The binder covers a largely β-strand surface of the YchJ family metal-binding protein from Limnobaculum zhutongyuii, where aromatic and aliphatic side chains lie alongside polar groups. It is a minibinder of 69 residues in three helices. All structures and binding effects described here are computed, not measured.

Target sequence: MPVIYRARLHIAHSFEHTQWLGLNIVATTEQGNESYVEFVAKYLDTQTQQQHSLHERSHFIKLHGSWYYTSGIKPQVGRNELCPCGSMKKYKKCCGK

Starting binder sequence: ENFLKFIIIALIYAGLKIIENNKLSKEAMYSMVRQNKEILEENKDEFSEEEYEQMKKLIEAMEKIIEKQ

Backbone model:
Amino acid sequence: MPVIYRARLHIAHSFEHTQWLGLNIVATTEQGNESYVEFVAKYLDTQTQQQHSLHERSHFIKLHGSWYYTSGIKPQVGRNELCPCGSMKKYKKCCGK
Amino acid sequence: ENFLKFIIIALIYAGLKIIENNKLSKEAMYSMVRQNKEILEENKDEFSEEEYEQMKKLIEAMEKIIEKQ
């Protein structure tokens, strides 16, 4: 069984044209030389005041002691499911628009 | 333990995907790249030399992509 590791991190904000609003780590697994990280990153375009989100499950492989990113997919989320960003809102009313 | 390293790598690749989607102004894109560079440098001890150089090259590529847009 893969090991699933969940954590929440706060990324330092800066007052520039982009402002990170949060990063939610939905799930992680690590199996030998292979790892997956599923996350939702939210950010604000301060000029337009538009909020954006990116939901990705990233894949990594370890070669010769170093980790490499190989791919990322957008996970499927049902419209009425809880948003993976951690807001406790339905997806369709949060990151799914 | 590689947790922090994976989060930073994922954040930098998230930045690349956001830039390729081209929905932010150039100024906002450069701001995001600058923040990612700062995060990488503040945590470089979490990376092997090869991993660190890989991330630096990715950040440089991001800047070139923005410049061409």
């Amino acid at each position: 069984m893969p090991v699933i590791y969940r954590a929440r991190l706060h990324i330092a904000h800066s007052f520039e044209h982009t402002q990170w609003l949060g990063l939610n780590i939905v799930a992680t697994t690590e199996q030998g030389n292979e790892s997956y990280v599923e996350f939702v990153a939210k950010y604000l375009d301060t000029q337009t005041q538009q909020q954006h989100s990116l939901h990705e499950r990233s894949h990594f492989i370890k070669l010769h002691g170093s980790w490499y990113y190989t791919s990322g997919i957008k996970p499927q989320v049902g419209r009425n499911e809880l948003c993976p960003c951690g807001s406790m809102k339905k997806y369709k009313k949060c990151c799914g628009k | 333990e590689n947790f922090l390293k994976f989060i930073i790598i994922a954040l930098i690749y998230a930045g690349l995907k956001i830039i390729e989607n081209n929905k932010l102004s150039k100024e906002a894109m450069y701001s995001m790249v600058r923040q990612n560079k700062e995060i990488l440098e503040e945590n470089k001890d979490e990376f092997s030399e090869e991993e660190y150089e890989q991330m630096k090259k990715l950040i440089e590529a991001m800047e070139k992509i923005i410049e061409k847009q």

At the outset, helix 1 lies across the target's W20, I25, F39, F60 and Y69. Helix 2 runs past target residues E16 to W20, and helix 3 meets target residues S66 to Y68. Each design makes one substitution in the running best and is compared with it.

## Design 1: position 51

The predicted effect of E to W at position 51 on binding is unfavorable. In helix 3, the glutamate rests against target S66 and hydrogen-bonds to the backbone of target W67. The tryptophan variant cannot be placed reliably, so its contacts are unknown, although a bulky ring may be a poor substitute at this polar site.

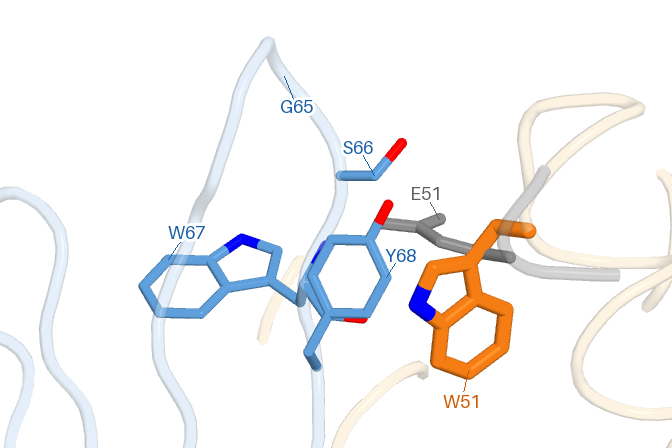
E to W at position 51, overlaid on the earlier design's pose near target S66 and W67, with the old side chain gray, the new one orange and target residues blue. Throughout, dashed lines are the polar contacts of just the one model drawn; the description keeps to bonds found in a majority of the models.

## Design 2: position 13

For Y to I at position 13, the computed call is that binding is up. The helix 1 tyrosine contacts target Y69, whereas isoleucine meets both Y69 and F60. A compact, branched side chain seems to fit these rings better. Some neighboring contacts shift, and binder S31 gains a hydrogen bond to target T18. This design becomes the running best.

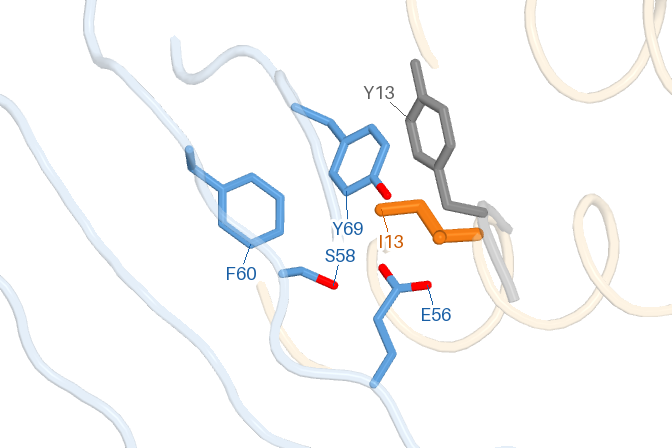
Y to I at position 13, with target F60 and Y69.

## Design 3: position 35

Q to K at position 35 is a predicted downgrade to binding. The helix 2 glutamine lies against target I11 and W20 and hydrogen-bonds to target T18, including its backbone. Lysine exchanges these for contact with target F15, and binder S31 loses bonds to target E16 and H17. An amide can both donate and accept hydrogen bonds, while lysine only donates, which may explain the loss.

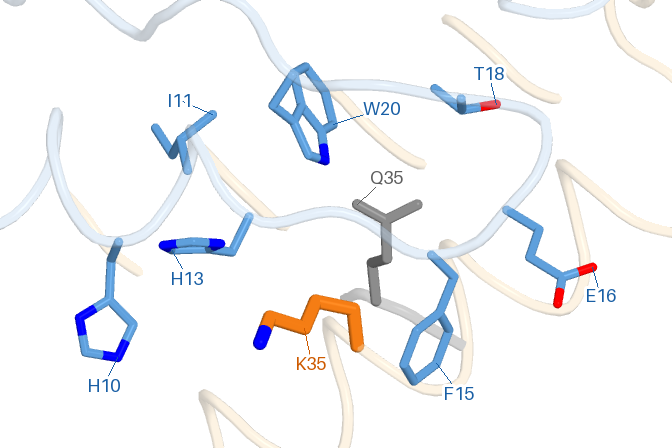
Q to K at position 35, with target F15, T18 and W20.

## Design 4: position 9

Under I to M at position 9, modelled affinity goes up sharply. Isoleucine in helix 1 contacts target F60, and methionine keeps that contact while extending to target W67. Its longer, flexible side chain probably adapts better to the aromatic surface. Binder I18 also regains contact with target L54, and binder E51 settles against target W67. The running best now carries I13 and M9.

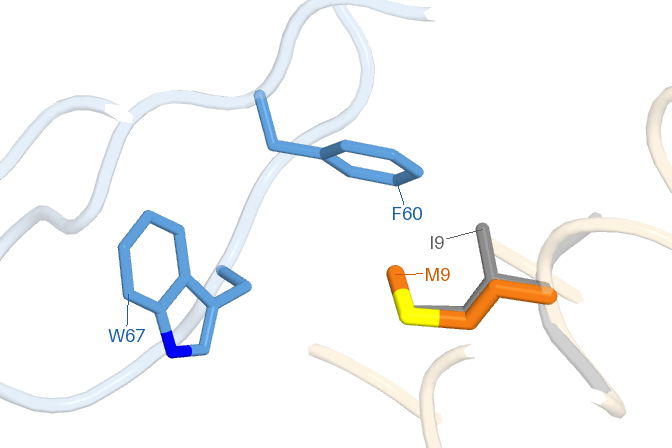
I to M at position 9, with target F60 and W67.

## Design 5: position 13

I to L at position 13 leaves a binder predicted to be weaker. Both isomers touch target F60 and Y69, so the immediate partners do not explain the result. Elsewhere, binder L11 loses target L23 and binder N36 loses target W20, suggesting that the position of the branch affects how the binder sits.

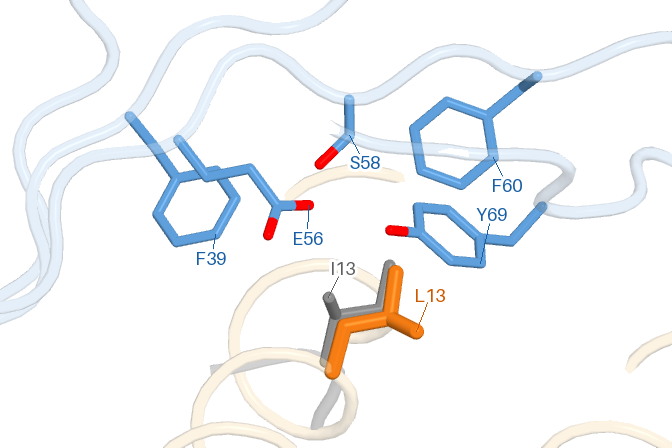
I to L at position 13, with target F60 and Y69.

## Design 6: position 35

Computed affinity following Q to D at position 35 turns out much lower. Like lysine, aspartate contacts target F15 and gives up target I11 and the hydrogen bonds to T18. Binder S31 also loses its bonds to the target backbone at H17 and T18. With both charges faring poorly, the likely requirement is glutamine's reach and neutral amide.

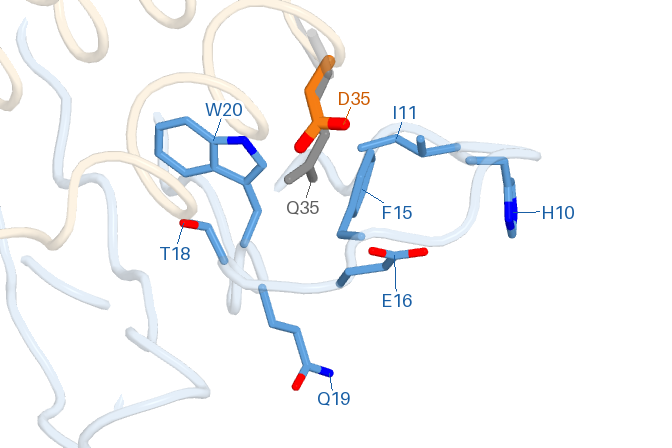
Q to D at position 35, with target I11, F15 and T18.

## Design 7: position 32

M to F at position 32 has an unfavorable effect on predicted binding. Both side chains contact target T18, W20 and Y43 from helix 2, but the backbone hydrogen bond from this position to T18 disappears, as does binder S31's hold on target H17. The rigid ring may push the helix away from its polar partners.

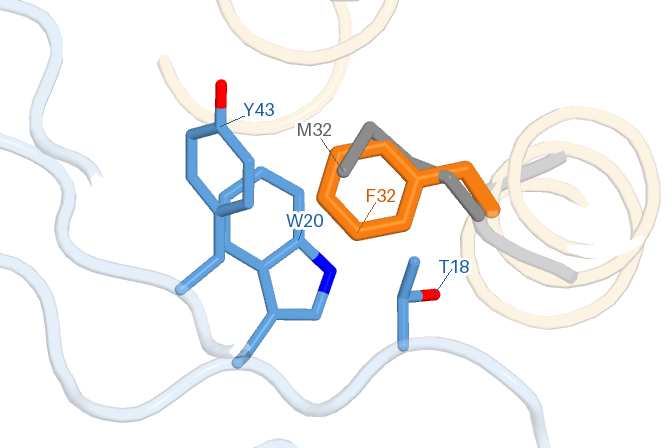
M to F at position 32, with target T18, W20 and Y43.

## Design 8: position 51

With E to Q at position 51, predicted binding is down substantially. Glutamine retains the contact with target S66 and the backbone bond to target W67, but no longer nestles against W67. Binder K17 also loses its bond to target Y69. Because the two side chains are so similar in shape, the negative charge may matter, although no salt bridge is seen here.

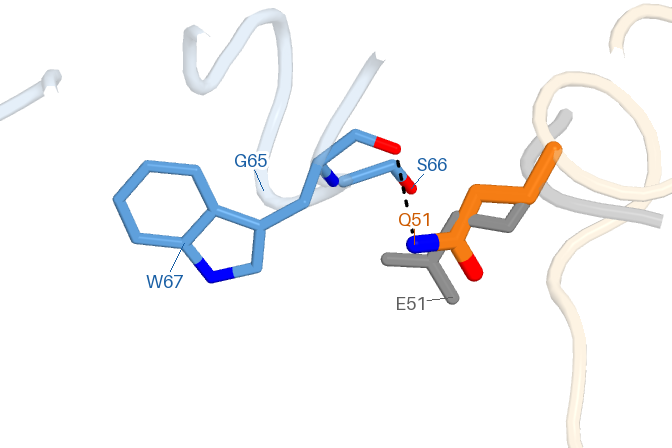
E to Q at position 51, with target S66 and W67.

## Design 9: position 51

The modelling makes E to M at position 51 a major downgrade to binding. Methionine touches target S66 and W67 as glutamate does, but the hydrogen bond to the W67 backbone is gone, along with that from binder Q54 to the backbone of target Y69. Nonpolar contact alone appears unable to replace the carboxylate.

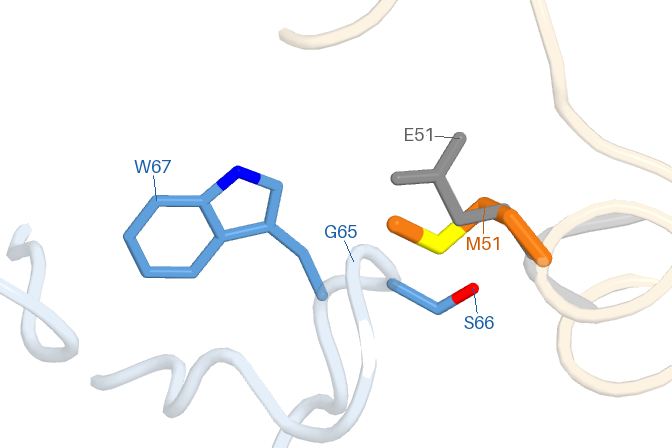
E to M at position 51, with target S66 and W67.

## Design 10: position 35

Under Q to H at position 35, expected affinity goes down. Histidine lies against target H13, F15 and W20, giving up target I11 and the bonds to T18. Binder A28 gains a backbone bond to T18, but binder S31 loses its bonds to the target backbone. The new contacts apparently cannot make up for glutamine's hydrogen bonding.

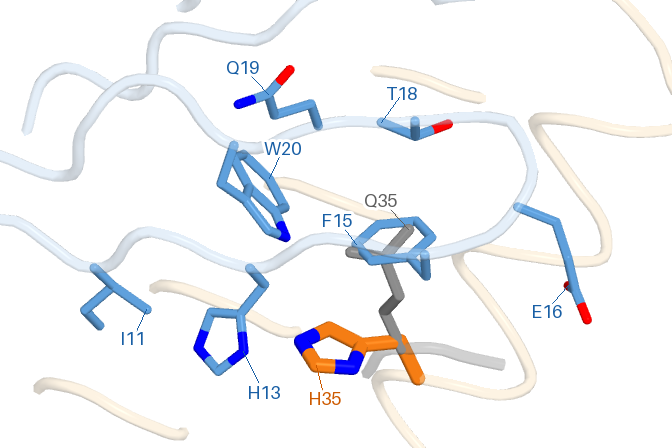
Q to H at position 35, with target H13, F15, T18 and W20.

## Design 11: position 13

I to V at position 13 yields a weaker binder in the prediction. Valine keeps target Y69 but falls short of F60, and the contacts lost elsewhere match those lost with leucine. Together with the tyrosine and leucine results, this suggests that the site needs both the length and the branching of isoleucine.

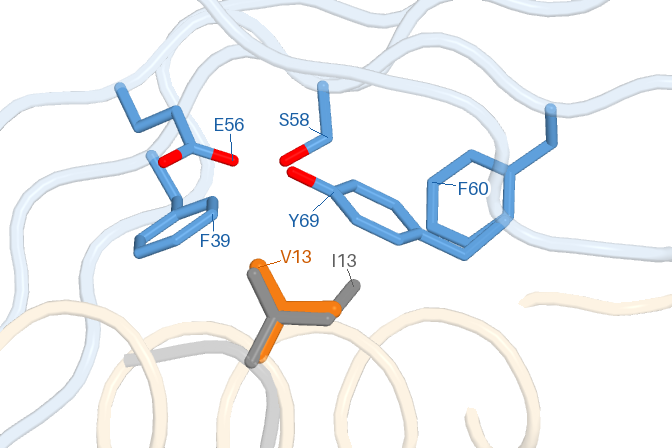
I to V at position 13, with target F60 and Y69.

## Design 12: position 39

Modelled affinity after I to M at position 39 turns out lower. The helix 2 isoleucine only grazes target W20, and methionine finds no lasting partner. Binder S31 and M32 lose hydrogen bonds to target T18, and M32 loses target Y43. The effect is probably indirect, through the seating of helix 2.

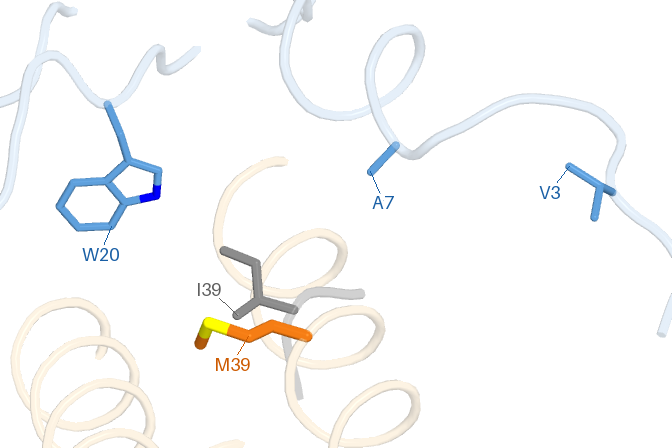
I to M at position 39, with target V3, A7 and W20.

## Design 13: position 54

The computed effect of Q to L at position 54 is strongly unfavorable. Both residues lie against target Y68 from helix 3, but leucine's side chain cannot reproduce glutamine's hydrogen bond to the backbone of target Y69. Binder K17 and I18 also lose contact with target L54, so that bond may help position the wider interface.

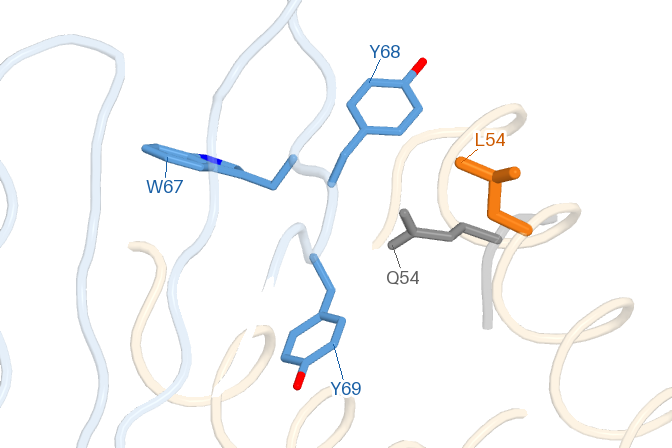
Q to L at position 54, with target Y68 and Y69.

## Design 14: position 42

For E to Y at position 42, the prediction is that binding is down. The helix 2 glutamate has no persistent target partner, and tyrosine merely brushes target R8. Binder S31 and I39 gain contacts with target E16 and L9, respectively, so the contacts leave the decline unexplained.

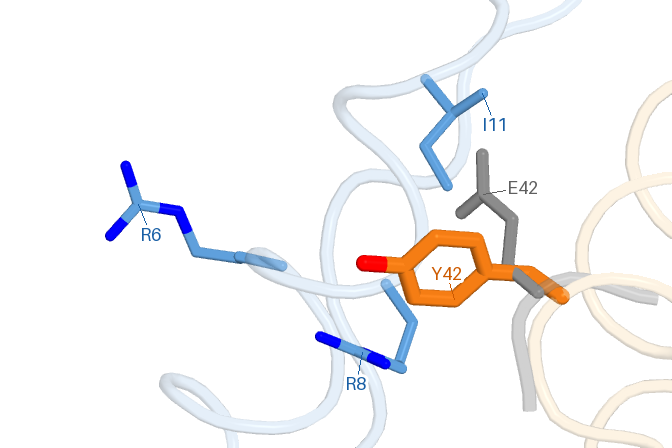
E to Y at position 42, with target R6, R8 and I11.

## Design 15: position 31

S to N at position 31 counts as a downgrade to modelled binding. From helix 2, serine hydrogen-bonds to target E16 and T18 and to the backbone of H17 and T18. Asparagine loses all of this and only skims target Q19, while binder M32 detaches from target T18. The small hydroxyl probably fits where a larger amide cannot.

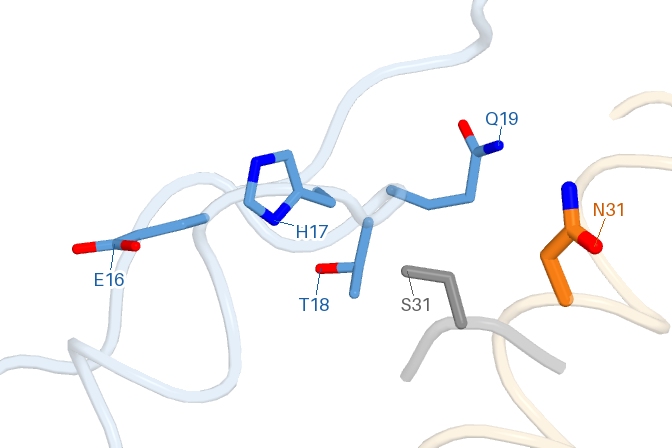
S to N at position 31, with target E16, H17, T18 and Q19.

## Design 16: position 51

Under E to T at position 51, computed affinity drops steeply. Threonine preserves the backbone bond to target W67 but no longer rests against S66 or W67, and binder K17 loses its bond to target Y69. As with glutamine, the backbone bond alone is insufficient, which points to glutamate's combination of length and charge.

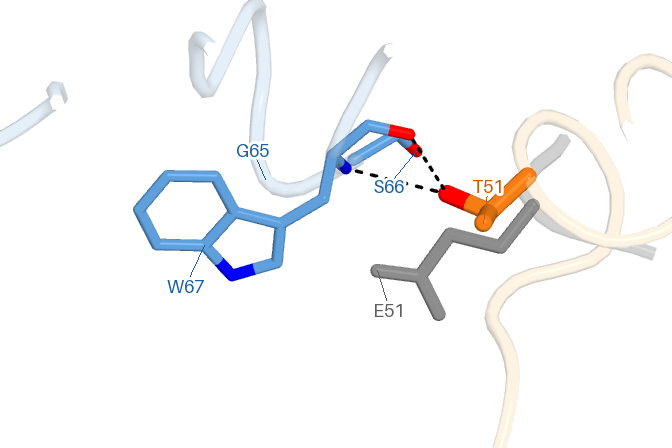
E to T at position 51, with target S66 and W67.

## Design 17: position 27

E to V at position 27 leaves a binder predicted to be about equally good. Both residues touch target H17 from helix 2, and no other contact changes. This contact seems not to depend on charge. The running best keeps its glutamate.

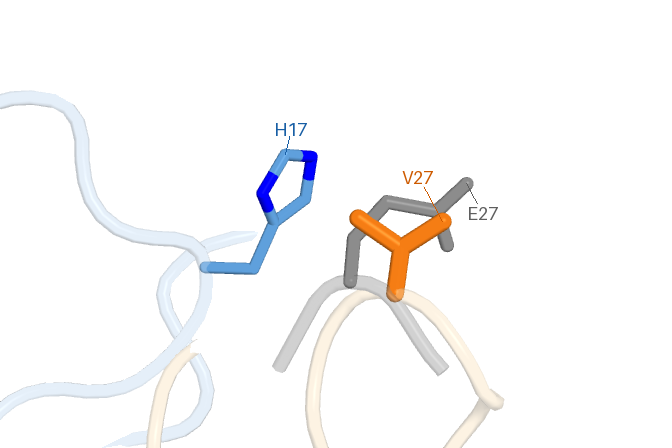
E to V at position 27, with target H17.

## Design 18: position 7

Predicted affinity following I to T at position 7 turns out higher. The helix 1 isoleucine sits against target I25, whereas threonine only lightly touches target L23 and I25. A smaller side chain might relieve crowding, but the contacts give no clear explanation. The substitution is carried forward.

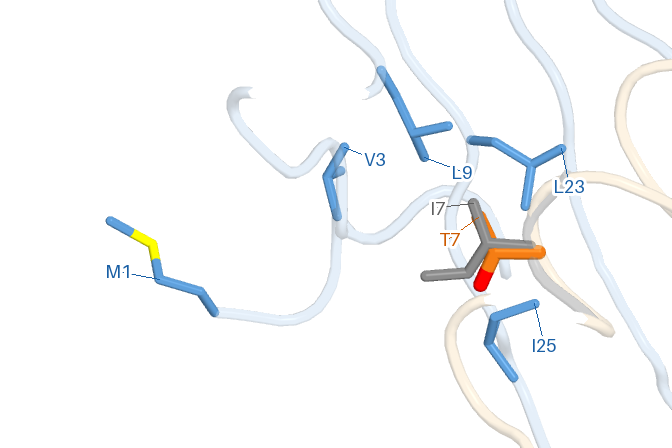
I to T at position 7, with target L23 and I25.

## What the target asks of a binder

The best design overall combines Y to I at position 13, I to M at position 9 and I to T at position 7. It is predicted to bind far better than the starting design, and its interface is modelled with confidence.

Final binder sequence: ENFLKFTIMALIIAGLKIIENNKLSKEAMYSMVRQNKEILEENKDEFSEEEYEQMKKLIEAMEKIIEKQ

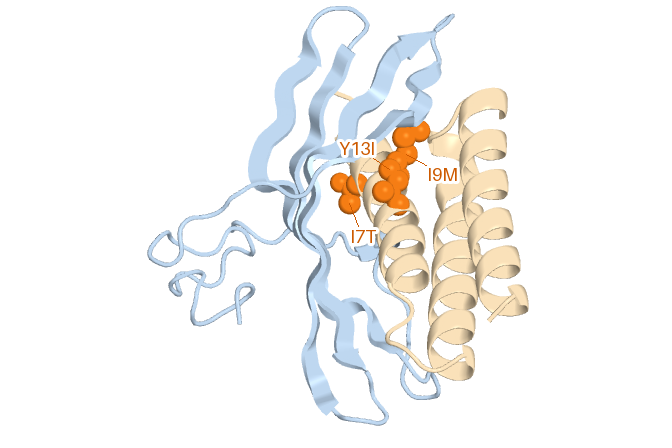
The final complex, with the target pale blue, the binder pale orange and the side chains that differ from the start as orange spheres.

Along helix 1, the predictions favor closely fitted nonpolar side chains: methionine at position 9 against target F60, and isoleucine at position 13 against target F60 and Y69. The methionine's contact with target W67 does not persist in the final model. Position 7 does better with threonine than with isoleucine. Binder F6, A10, L11, A14 and I18 extend the nonpolar face, and binder K17 forms a salt bridge with target E56, though these positions are untested.

On the other helices, the predictions favor specific polar partners, often for the target's backbone. Binder S31 and Q35 bond to the stretch from target E16 to T18, supported by a flexible methionine at position 32. Binder E51 and Q54 bond to the backbone of target W67 and Y69, respectively, and give large predicted losses when replaced.

The predictions argue against exchanging these polar residues for nonpolar ones or even close relatives, against an aromatic ring at position 13 or 32, and against methionine at 39 or tyrosine at 42 on the periphery. Position 27 accepts either glutamate or valine.